Antibody Fv variants against an HTH hxlR-type domain-containing protein from Bacteroidota

The target, the HTH hxlR-type protein: MPSCPGNSPKSQYQAVRDTLEVISGRWKLLILAALFMRPFRFRELSREIGITPRMLAKELQELAQHQLVSRTVCDTRPITVEYACTAHSRTLLPVVQAMSDWGYQHHEVVVGQKRADDPAHLLQSAAK

The starting Fv, numbered sequentially along each chain: VH: QVQLQESGPGLVKPSQTLSLTCSFSGFSLSRLLFGVGWIRQPSGKGLEWLAYIFPRDLKDYNPSLKSRLTISKDTSKNQVSLKITSVTAADTAVYFCARPYARYLDYWGQGTLVTVSS VL: DIQMTQSTSSLSASVGDRVTITCRASQRIEGLLAWYQQKPGKAVKLLIYYGDKLQSGVPSRFSGSGSGTDYTLTISSLQQEDFATYFCQQSYTSSWTFGQGTKLEIK

The predicted pose of the binder on its target:
Amino acid sequence: MPSCPGNSPKSQYQAVRDTLEVISGRWKLLILAALFMRPFRFRELSREIGITPRMLAKELQELAQHQLVSRTVCDTRPITVEYACTAHSRTLLPVVQAMSDWGYQHHEVVVGQKRADDPAHLLQSAAK
Amino acid sequence: QVQLQESGPGLVKPSQTLSLTCSFSGFSLSRLLFGVGWIRQPSGKGLEWLAYIFPRDLKDYNPSLKSRLTISKDTSKNQVSLKITSVTAADTAVYFCARPYARYLDYWGQGTLVTVSS
Amino acid sequence: DIQMTQSTSSLSASVGDRVTITCRASQRIEGLLAWYQQKPGKAVKLLIYYGDKLQSGVPSRFSGSGSGTDYTLTISSLQQEDFATYFCQQSYTSSWTFGQGTKLEIK
């Protein structure tokens, strides 16, 4: 597997590469964004983000391998399993927030108008 | 700068419905990650979580109180409301709203006292 | 539900003292614990999250430690503004629970 050697200061480029190894793909950051809000049961999480159960199982396994998601068996009737973010995964909150903010800004630049659900669009109306 | 402020009736008679409003600024419930939660503190007692609400109406209630609680939001007004039906003296408490962020309450309101008394 | 116990309801201390406040969970919570500061007439303030992480804007004299069921908040050199009530909270489950608080008073 080819990888770019680090530049000087090599830790800066390697740290970004390490992040990309963890968060790359369509689903991982969306899963974490949901779990930052609250714990979810498997089927709830699949419905919330619109991911198939087969793909969700794979993504959760990979996130657990990076210690970003935990699985808890709850003492309920019937017994339930919840997925939750870990202490380590919280450090990605600013990244997810920045990605969302940039996505709204990028849409406006490319399309020429704000997304209908853009909070800045709503706040501009309220500020009158 | 994030701020939350509770408003409520101060005094409520037994069996009535308690209505509380959290008005907030510096964030929005139209984006992911931020919610509003309600916590209460009876005099001399610990804190008790009541409910939270996130964007897309993701919400949960304290199971022991769920049948009496309703949480709702008005995103355009930056307000969240909590209703507690059939109140008794046990519902006398200071009521806080706060912002959950990564499952911890990073900003709180100052609290509002509600007394249930005939 | 996970019960959170702060065995000391009140502590007396002087400015400059090192103070330790403890919190015990009724089961393991895997470090998913926060500490809050409550002063009369002020909004509650988050100090420590995830057991040992310092919230932005909180002085470095505050620190958290612990694992499993036993957690501590330490103030390394007490300042006049630190006299307040401190409480812990677990977020390991979706049903959040809090300790009853420890009031830190001037000796």

All structures and binding outcomes here come from computation, and none has been measured.

1. Heavy-chain Leu58 to Thr changes a CDR-H2 residue that rests against target Met37, Phe40 and Glu48. Due to this substitution, the predicted interaction is severely undermined. The variant has no reliable placement on the target, probably because the smaller, more polar threonine cannot cover this largely nonpolar patch.

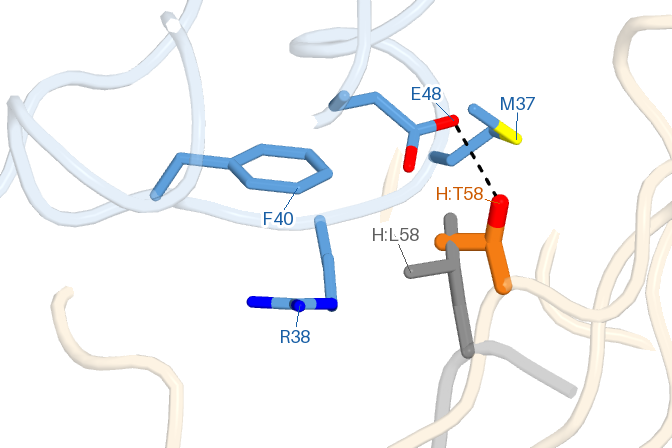
Heavy-chain Leu58 to Thr, with the old side chain in gray, the new one in orange, and target Met37, Arg38, Phe40 and Glu48 in blue. Dashes in these pictures mark polar contacts in a single prediction; the discussion ignores those that don't recur across predictions.

2. Heavy-chain Tyr101 to Gly comes with light-chain Tyr49 to Lys. The first tyrosine, in CDR-H3, contacts target Leu93, and the second, in the framework, contacts target Arg90. If the binder takes both, its complex is expected to form less readily. Gly101 makes no lasting contact, Lys49 only grazes target Lys128, and the Fv shifts, giving up contacts with target Ala33 and Pro39. Losing either ring could be responsible.

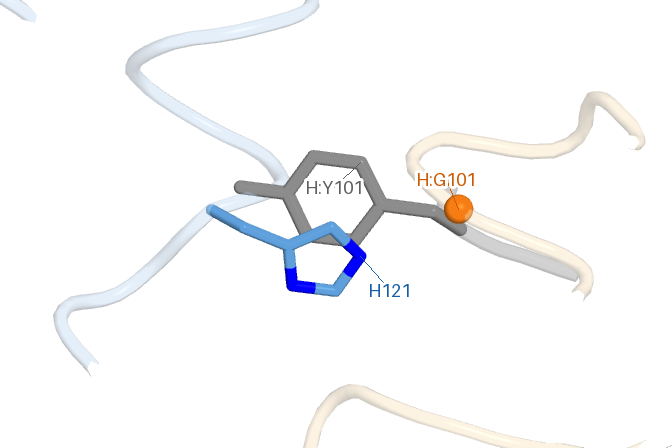
Heavy-chain Tyr101 to Gly, with target His121 and the old binder overlaid on the new pose.

3. This trial combines heavy-chain Ser30 to Phe, Leu33 to Ile, Asp60 to Glu and Tyr101 to Glu. In CDR-H1, Ser30 brushes target Pro119 and Leu33 sits against target Ala33, Phe36 and Leu93. Asp60 forms a salt bridge with target Arg38, and Tyr101 meets target Leu93. The variant's modelled grip loosens sharply. No dependable pose emerges, so the cause is uncertain, though a charge beside target Leu93 is one suspect.

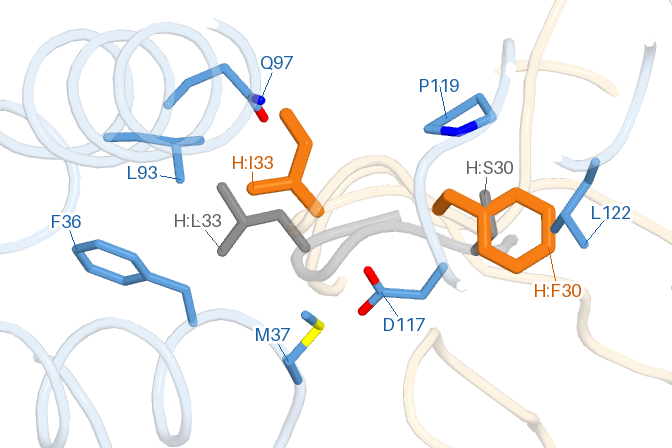
Heavy-chain Leu33 to Ile and Ser30 to Phe, with target Phe36, Leu93 and Pro119.

4. The substitutions are heavy-chain Ser30 to Gly, Leu33 to Met, Phe54 to Tyr and Tyr101 to Trp. Phe54, in CDR-H2, lies on target Met37, and the others have the contacts just described. The variant's predicted engagement remains about steady. Tyr54 and Trp101 keep their predecessors' partners, Met33 meets target Leu93 and Gln97, and Gly30 makes only glancing contacts. The pose shifts and sheds some packing elsewhere, but keeping hydrophobic and aromatic side chains may explain the tolerance.

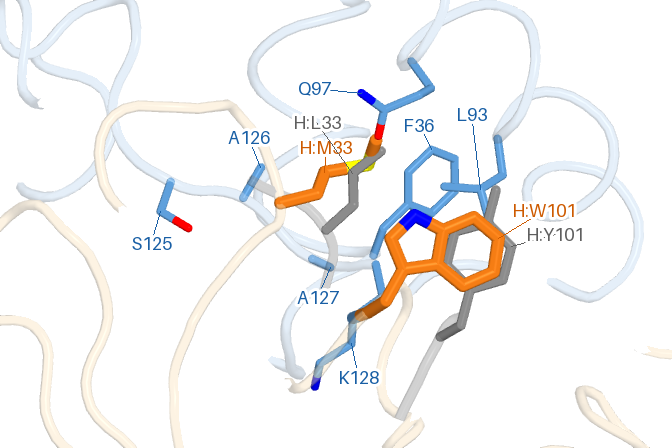
Heavy-chain Leu33 to Met and Tyr101 to Trp, with target Phe36, Leu93 and Gln97.

5. Heavy-chain Asp60 to Trp replaces the partner of target Arg38, while light-chain Tyr50 to Glu replaces a CDR-L2 ring lying against target Thr86, Ala87 and Arg90. Computed engagement of the target wanes greatly. The variant cannot be placed with confidence. Removing a salt bridge and an aromatic surface together is plausibly too costly, though their shares cannot be separated.

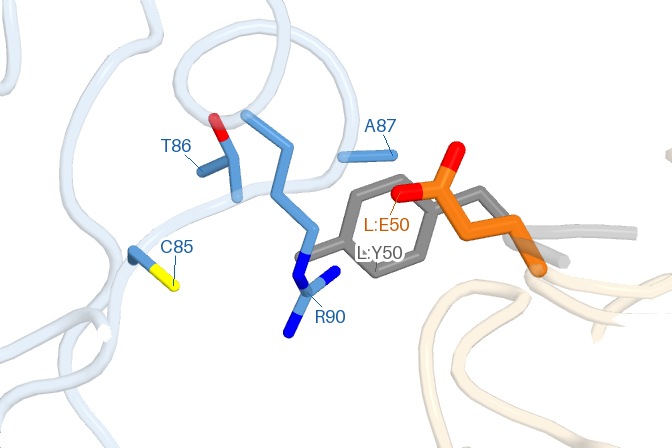
Light-chain Tyr50 to Glu, with target Cys85, Thr86, Ala87 and Arg90.

6. Heavy-chain Leu32 to Ile, Leu33 to His and Tyr101 to Arg accompany light-chain Tyr92 to Leu. Leu32 touches target Met37, Leu33 and Tyr101 share target Leu93, and Tyr92, in CDR-L3, meets target Thr72. Due to these substitutions, the predicted interaction is undermined. There is no trustworthy pose to inspect, but histidine and arginine may be too polar for the surface around target Leu93.

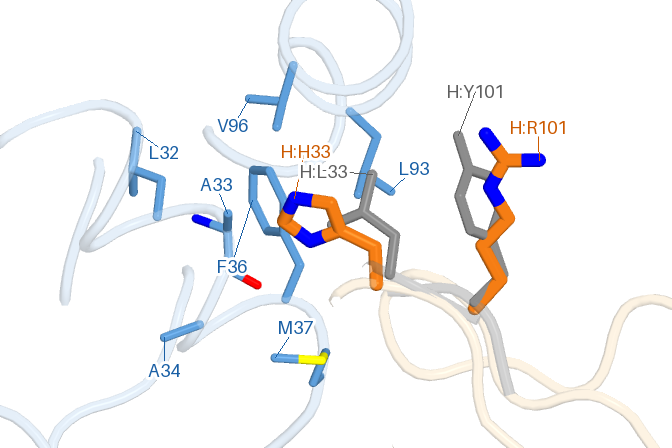
Heavy-chain Leu33 to His and Tyr101 to Arg, overlaid on the earlier design's pose, with target Ala33, Phe36 and Leu93.

7. Heavy-chain Arg31 to Ile alters a CDR-H1 residue that forms a salt bridge with target Asp101 and leans on target Pro119. With this change, the complex is expected to form less readily. Ile31 contacts target Pro119 and Leu123, but the bridge is gone, as are the contacts of heavy-chain Leu33 with target Ala33 and heavy-chain Tyr101 with target Leu93. Nonpolar contact apparently does not make up for the charge pair.

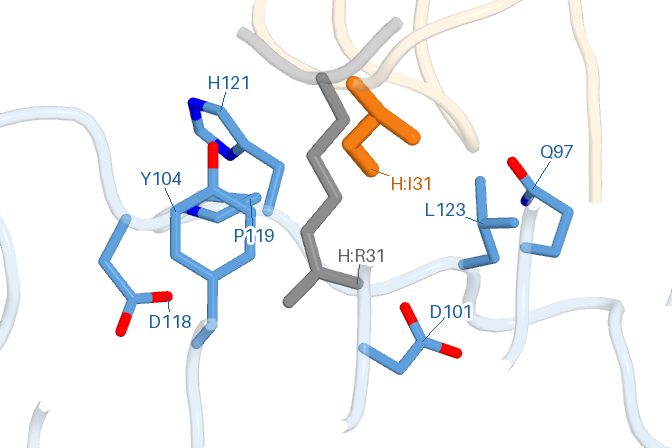
Heavy-chain Arg31 to Ile, with target Asp101, Pro119 and Leu123.

8. Heavy-chain Arg56 to Tyr swaps out the CDR-H2 residue that forms a salt bridge with target Glu48. The variant's modelled grip loosens drastically. No convincing pose remains, which suggests that a stiff, neutral ring is a poor stand-in for a flexible, positive side chain near this glutamate.

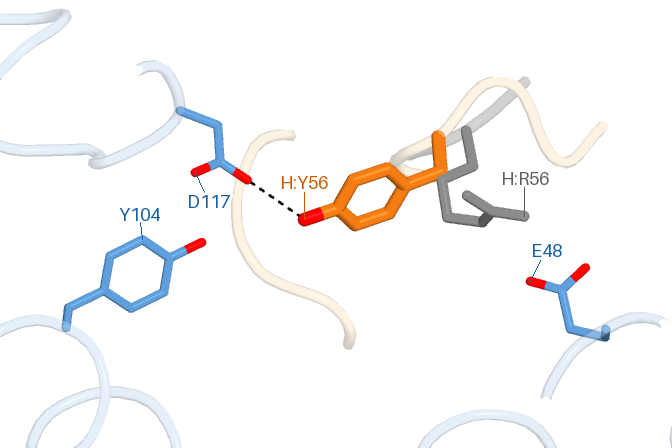
Heavy-chain Arg56 to Tyr, with target Glu48, Tyr104 and Asp117.

9. Heavy-chain Leu33 to Trp enlarges the side chain facing target Ala33, Phe36 and Leu93. The variant's predicted engagement stays roughly level, so the starting design remains the current lead. Trp33 hydrogen bonds to the backbone of target Ala33 and lies against that residue and target Met37, Val96 and Gln97. These gains seem to offset its lost contact with target Phe36 and Leu93.

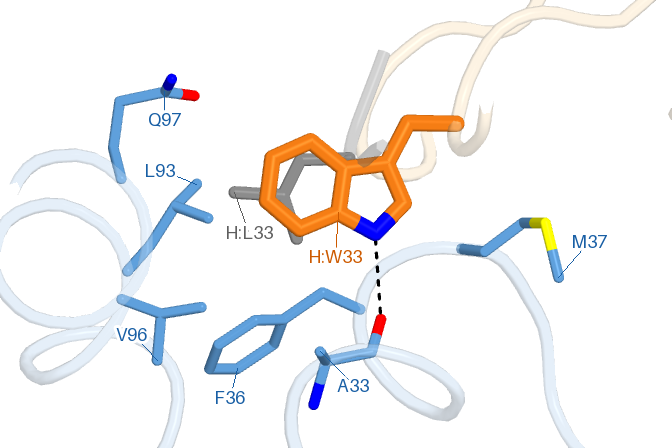
Heavy-chain Leu33 to Trp, with target Ala33, Met37, Val96 and Gln97.

10. Heavy-chain Arg31 to Leu, Phe54 to Ala and Ala102 to Gln join light-chain Tyr50 to Leu. Arg31 pairs with target Asp101, Phe54 covers target Met37, Ala102 in CDR-H3 meets target Arg90 and Leu93, and Tyr50 also reaches that arginine. Computed engagement falls steeply. Without a reliable pose no single cause stands out, although the set removes a salt-bridging charge and aromatic packing at once.

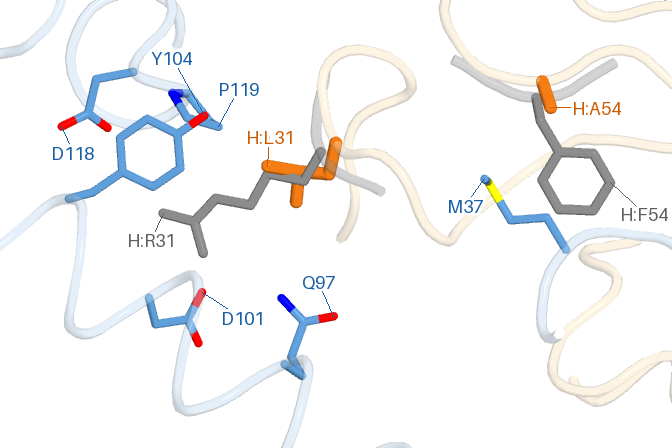
Heavy-chain Arg31 to Leu and Phe54 to Ala, overlaid on the earlier design's pose, with target Met37, Asp101 and Pro119.

11. Heavy-chain Ser30 to Met, Phe34 to Tyr and Arg56 to Lys come with light-chain Tyr50 to Trp. Ser30 skims target Pro119, Phe34 has no consistent contact, Arg56 pairs with target Glu48, and Tyr50 covers target Thr86, Ala87 and Arg90. Due to these substitutions, the predicted interaction is reinforced, and all four pass into the current lead. Met30 settles on target Pro119 and Trp50 on target Phe36, Cys85 and Arg90, while Tyr34 and Lys56 merely brush target Gln97 and Glu48, respectively. Broader packing may be the reason, but no substitution is isolated. The salt bridge to target Glu48 appears dispensable here.

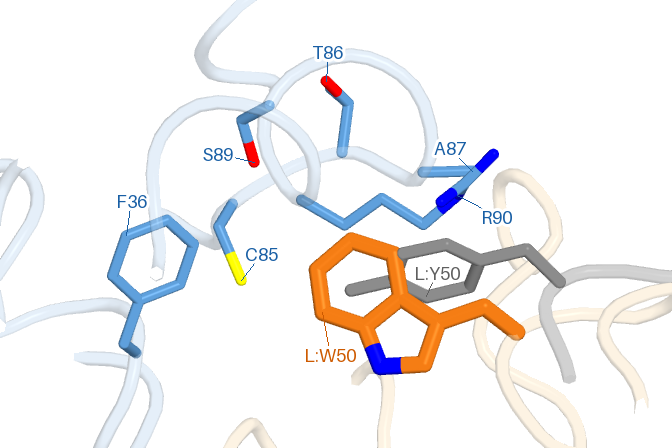
Light-chain Tyr50 to Trp, with target Phe36, Cys85 and Arg90.

12. Heavy-chain Met30 to Ser returns the residue lying on target Pro119 to its starting identity, and heavy-chain Pro100 to Val changes a CDR-H3 residue with no stable target contact. If the binder takes both, its complex is expected to form more readily, making this the current lead. Ser30 now rests on target Asp117 and hydrogen bonds to its backbone, while some packing against target Phe36 and Thr72 is lost elsewhere. Val100 makes no steady contact either, so any contribution is probably indirect, perhaps through freeing the loop from proline's constraint.

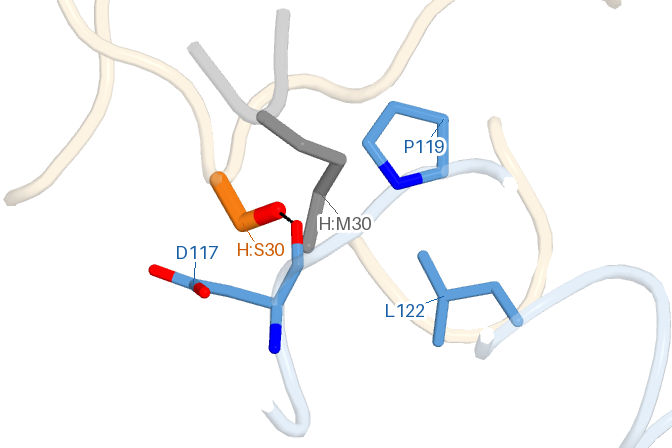
Heavy-chain Met30 to Ser, with target Asp117, Pro119 and Leu122.

13. Heavy-chain Leu58 to Asp is paired with light-chain Tyr92 to Trp. In the current lead, Leu58 lies against target Arg38 and Phe40, and Tyr92 grazes target Pro39 and Thr72. The variant's modelled grip loosens greatly. It finds no credible pose. As in trial 1, losing leucine's nonpolar surface is a likely cause, even with an arginine nearby to attract the aspartate, though Trp92 may contribute.

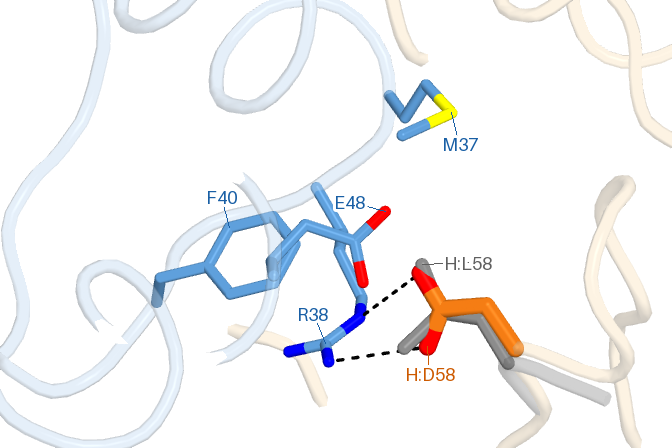
Heavy-chain Leu58 to Asp, with target Met37, Arg38, Phe40 and Glu48.

14. Heavy-chain Leu58 to Phe and Ala102 to Val add bulk, the first against target Arg38 and Phe40 and the second against target Leu93. The variant's predicted engagement fades sharply. Its placement is uncertain, but since both substitutions stay hydrophobic, size or shape probably matters at one or both sites.

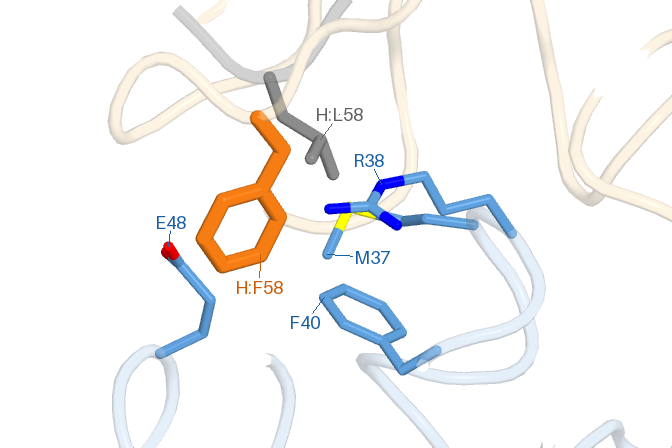
Heavy-chain Leu58 to Phe, with target Met37, Arg38, Phe40 and Glu48.

15. Light-chain Trp50 to Leu and Tyr92 to Asn replace a ring lying on target Arg90 and Leu93 and another that skims target Pro39 and Thr72. Computed engagement wanes by a wide margin. Leu50 touches target Ala87 and Arg90 but misses Leu93, and Asn92 stays peripheral. Heavy-chain Arg103 loses its hydrogen bond to the backbone of target Leu35 and sits close to target Arg90, which loses its own bond with light-chain Glu30. Reduced packing and repulsion between the arginines plausibly outweigh new contacts with target Gln97 and Glu82.

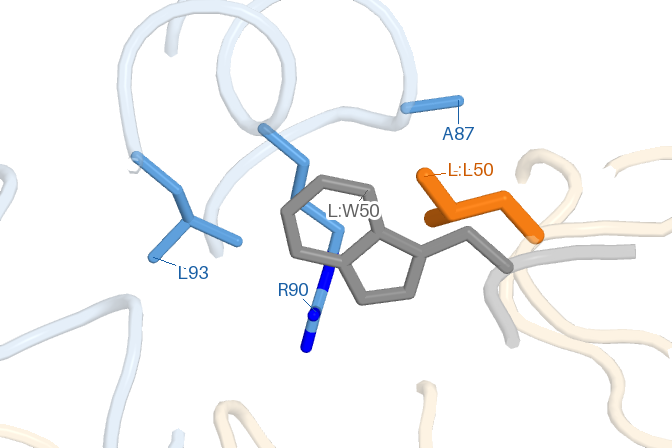
Light-chain Trp50 to Leu, with target Ala87, Arg90 and Leu93.

16. Heavy-chain Phe54 to Tyr adds a hydroxyl to the ring resting on target Met37. Due to this substitution, the predicted interaction is reinforced, and the variant becomes the current lead. Tyr54 keeps the packing and adds a hydrogen bond to that methionine's backbone, the likely source of the gain. In trial 4, amid other substitutions and a shifted pose, the same tyrosine makes no such bond.

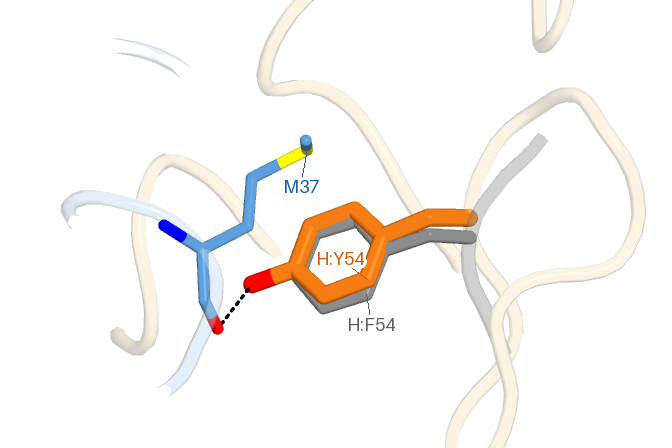
Heavy-chain Phe54 to Tyr, with target Met37.

The best design overall comes from trial 16. It has a confidently modelled interface and is predicted to bind far better than the start. It carries heavy-chain Phe34 to Tyr, Phe54 to Tyr, Arg56 to Lys and Pro100 to Val, plus light-chain Tyr50 to Trp.

Its sequence: VH: QVQLQESGPGLVKPSQTLSLTCSFSGFSLSRLLYGVGWIRQPSGKGLEWLAYIYPKDLKDYNPSLKSRLTISKDTSKNQVSLKITSVTAADTAVYFCARVYARYLDYWGQGTLVTVSS VL: DIQMTQSTSSLSASVGDRVTITCRASQRIEGLLAWYQQKPGKAVKLLIYWGDKLQSGVPSRFSGSGSGTDYTLTISSLQQEDFATYFCQQSYTSSWTFGQGTKLEIK

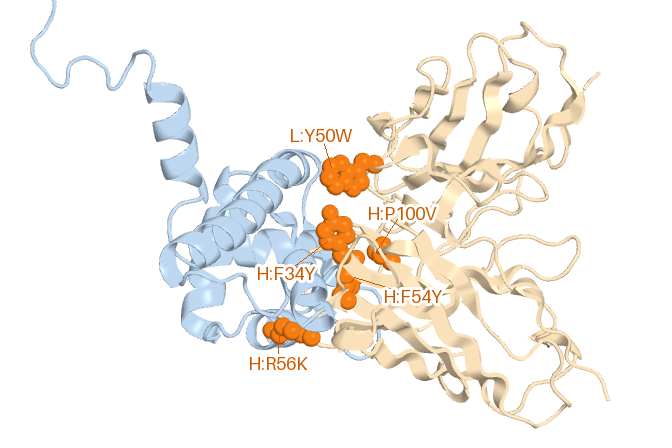
The whole final complex, with the target in pale blue, the binder in pale orange and side chains that differ from the start as orange spheres.

For this target, the predictions favor a hydrophobic center supported by charge pairs and hydrogen bonds to the target's backbone. Single substitutions give the clearest evidence, all on the heavy chain: leucine at 58 against target Arg38 and Phe40, tyrosine at 54 on target Met37, and arginine at 31 opposite target Asp101. Heavy-chain position 33 accepts leucine or tryptophan, while 56 appears to prefer arginine or lysine near target Glu48.

Combined substitutions and the final contacts give softer support to an aromatic at heavy-chain 101 and a small residue at 102 beside target Leu93, and to a large aromatic at light-chain 50 over target Arg90. The same goes for heavy-chain Asp60 opposite target Arg38, and for heavy-chain Ser30 and Arg103, which bond to the target's backbone. The predictions argue against making the hydrophobic contacts polar, stripping their aromatic rings, enlarging heavy-chain 58 and 102 together, or removing the charge at heavy-chain 31 or 56.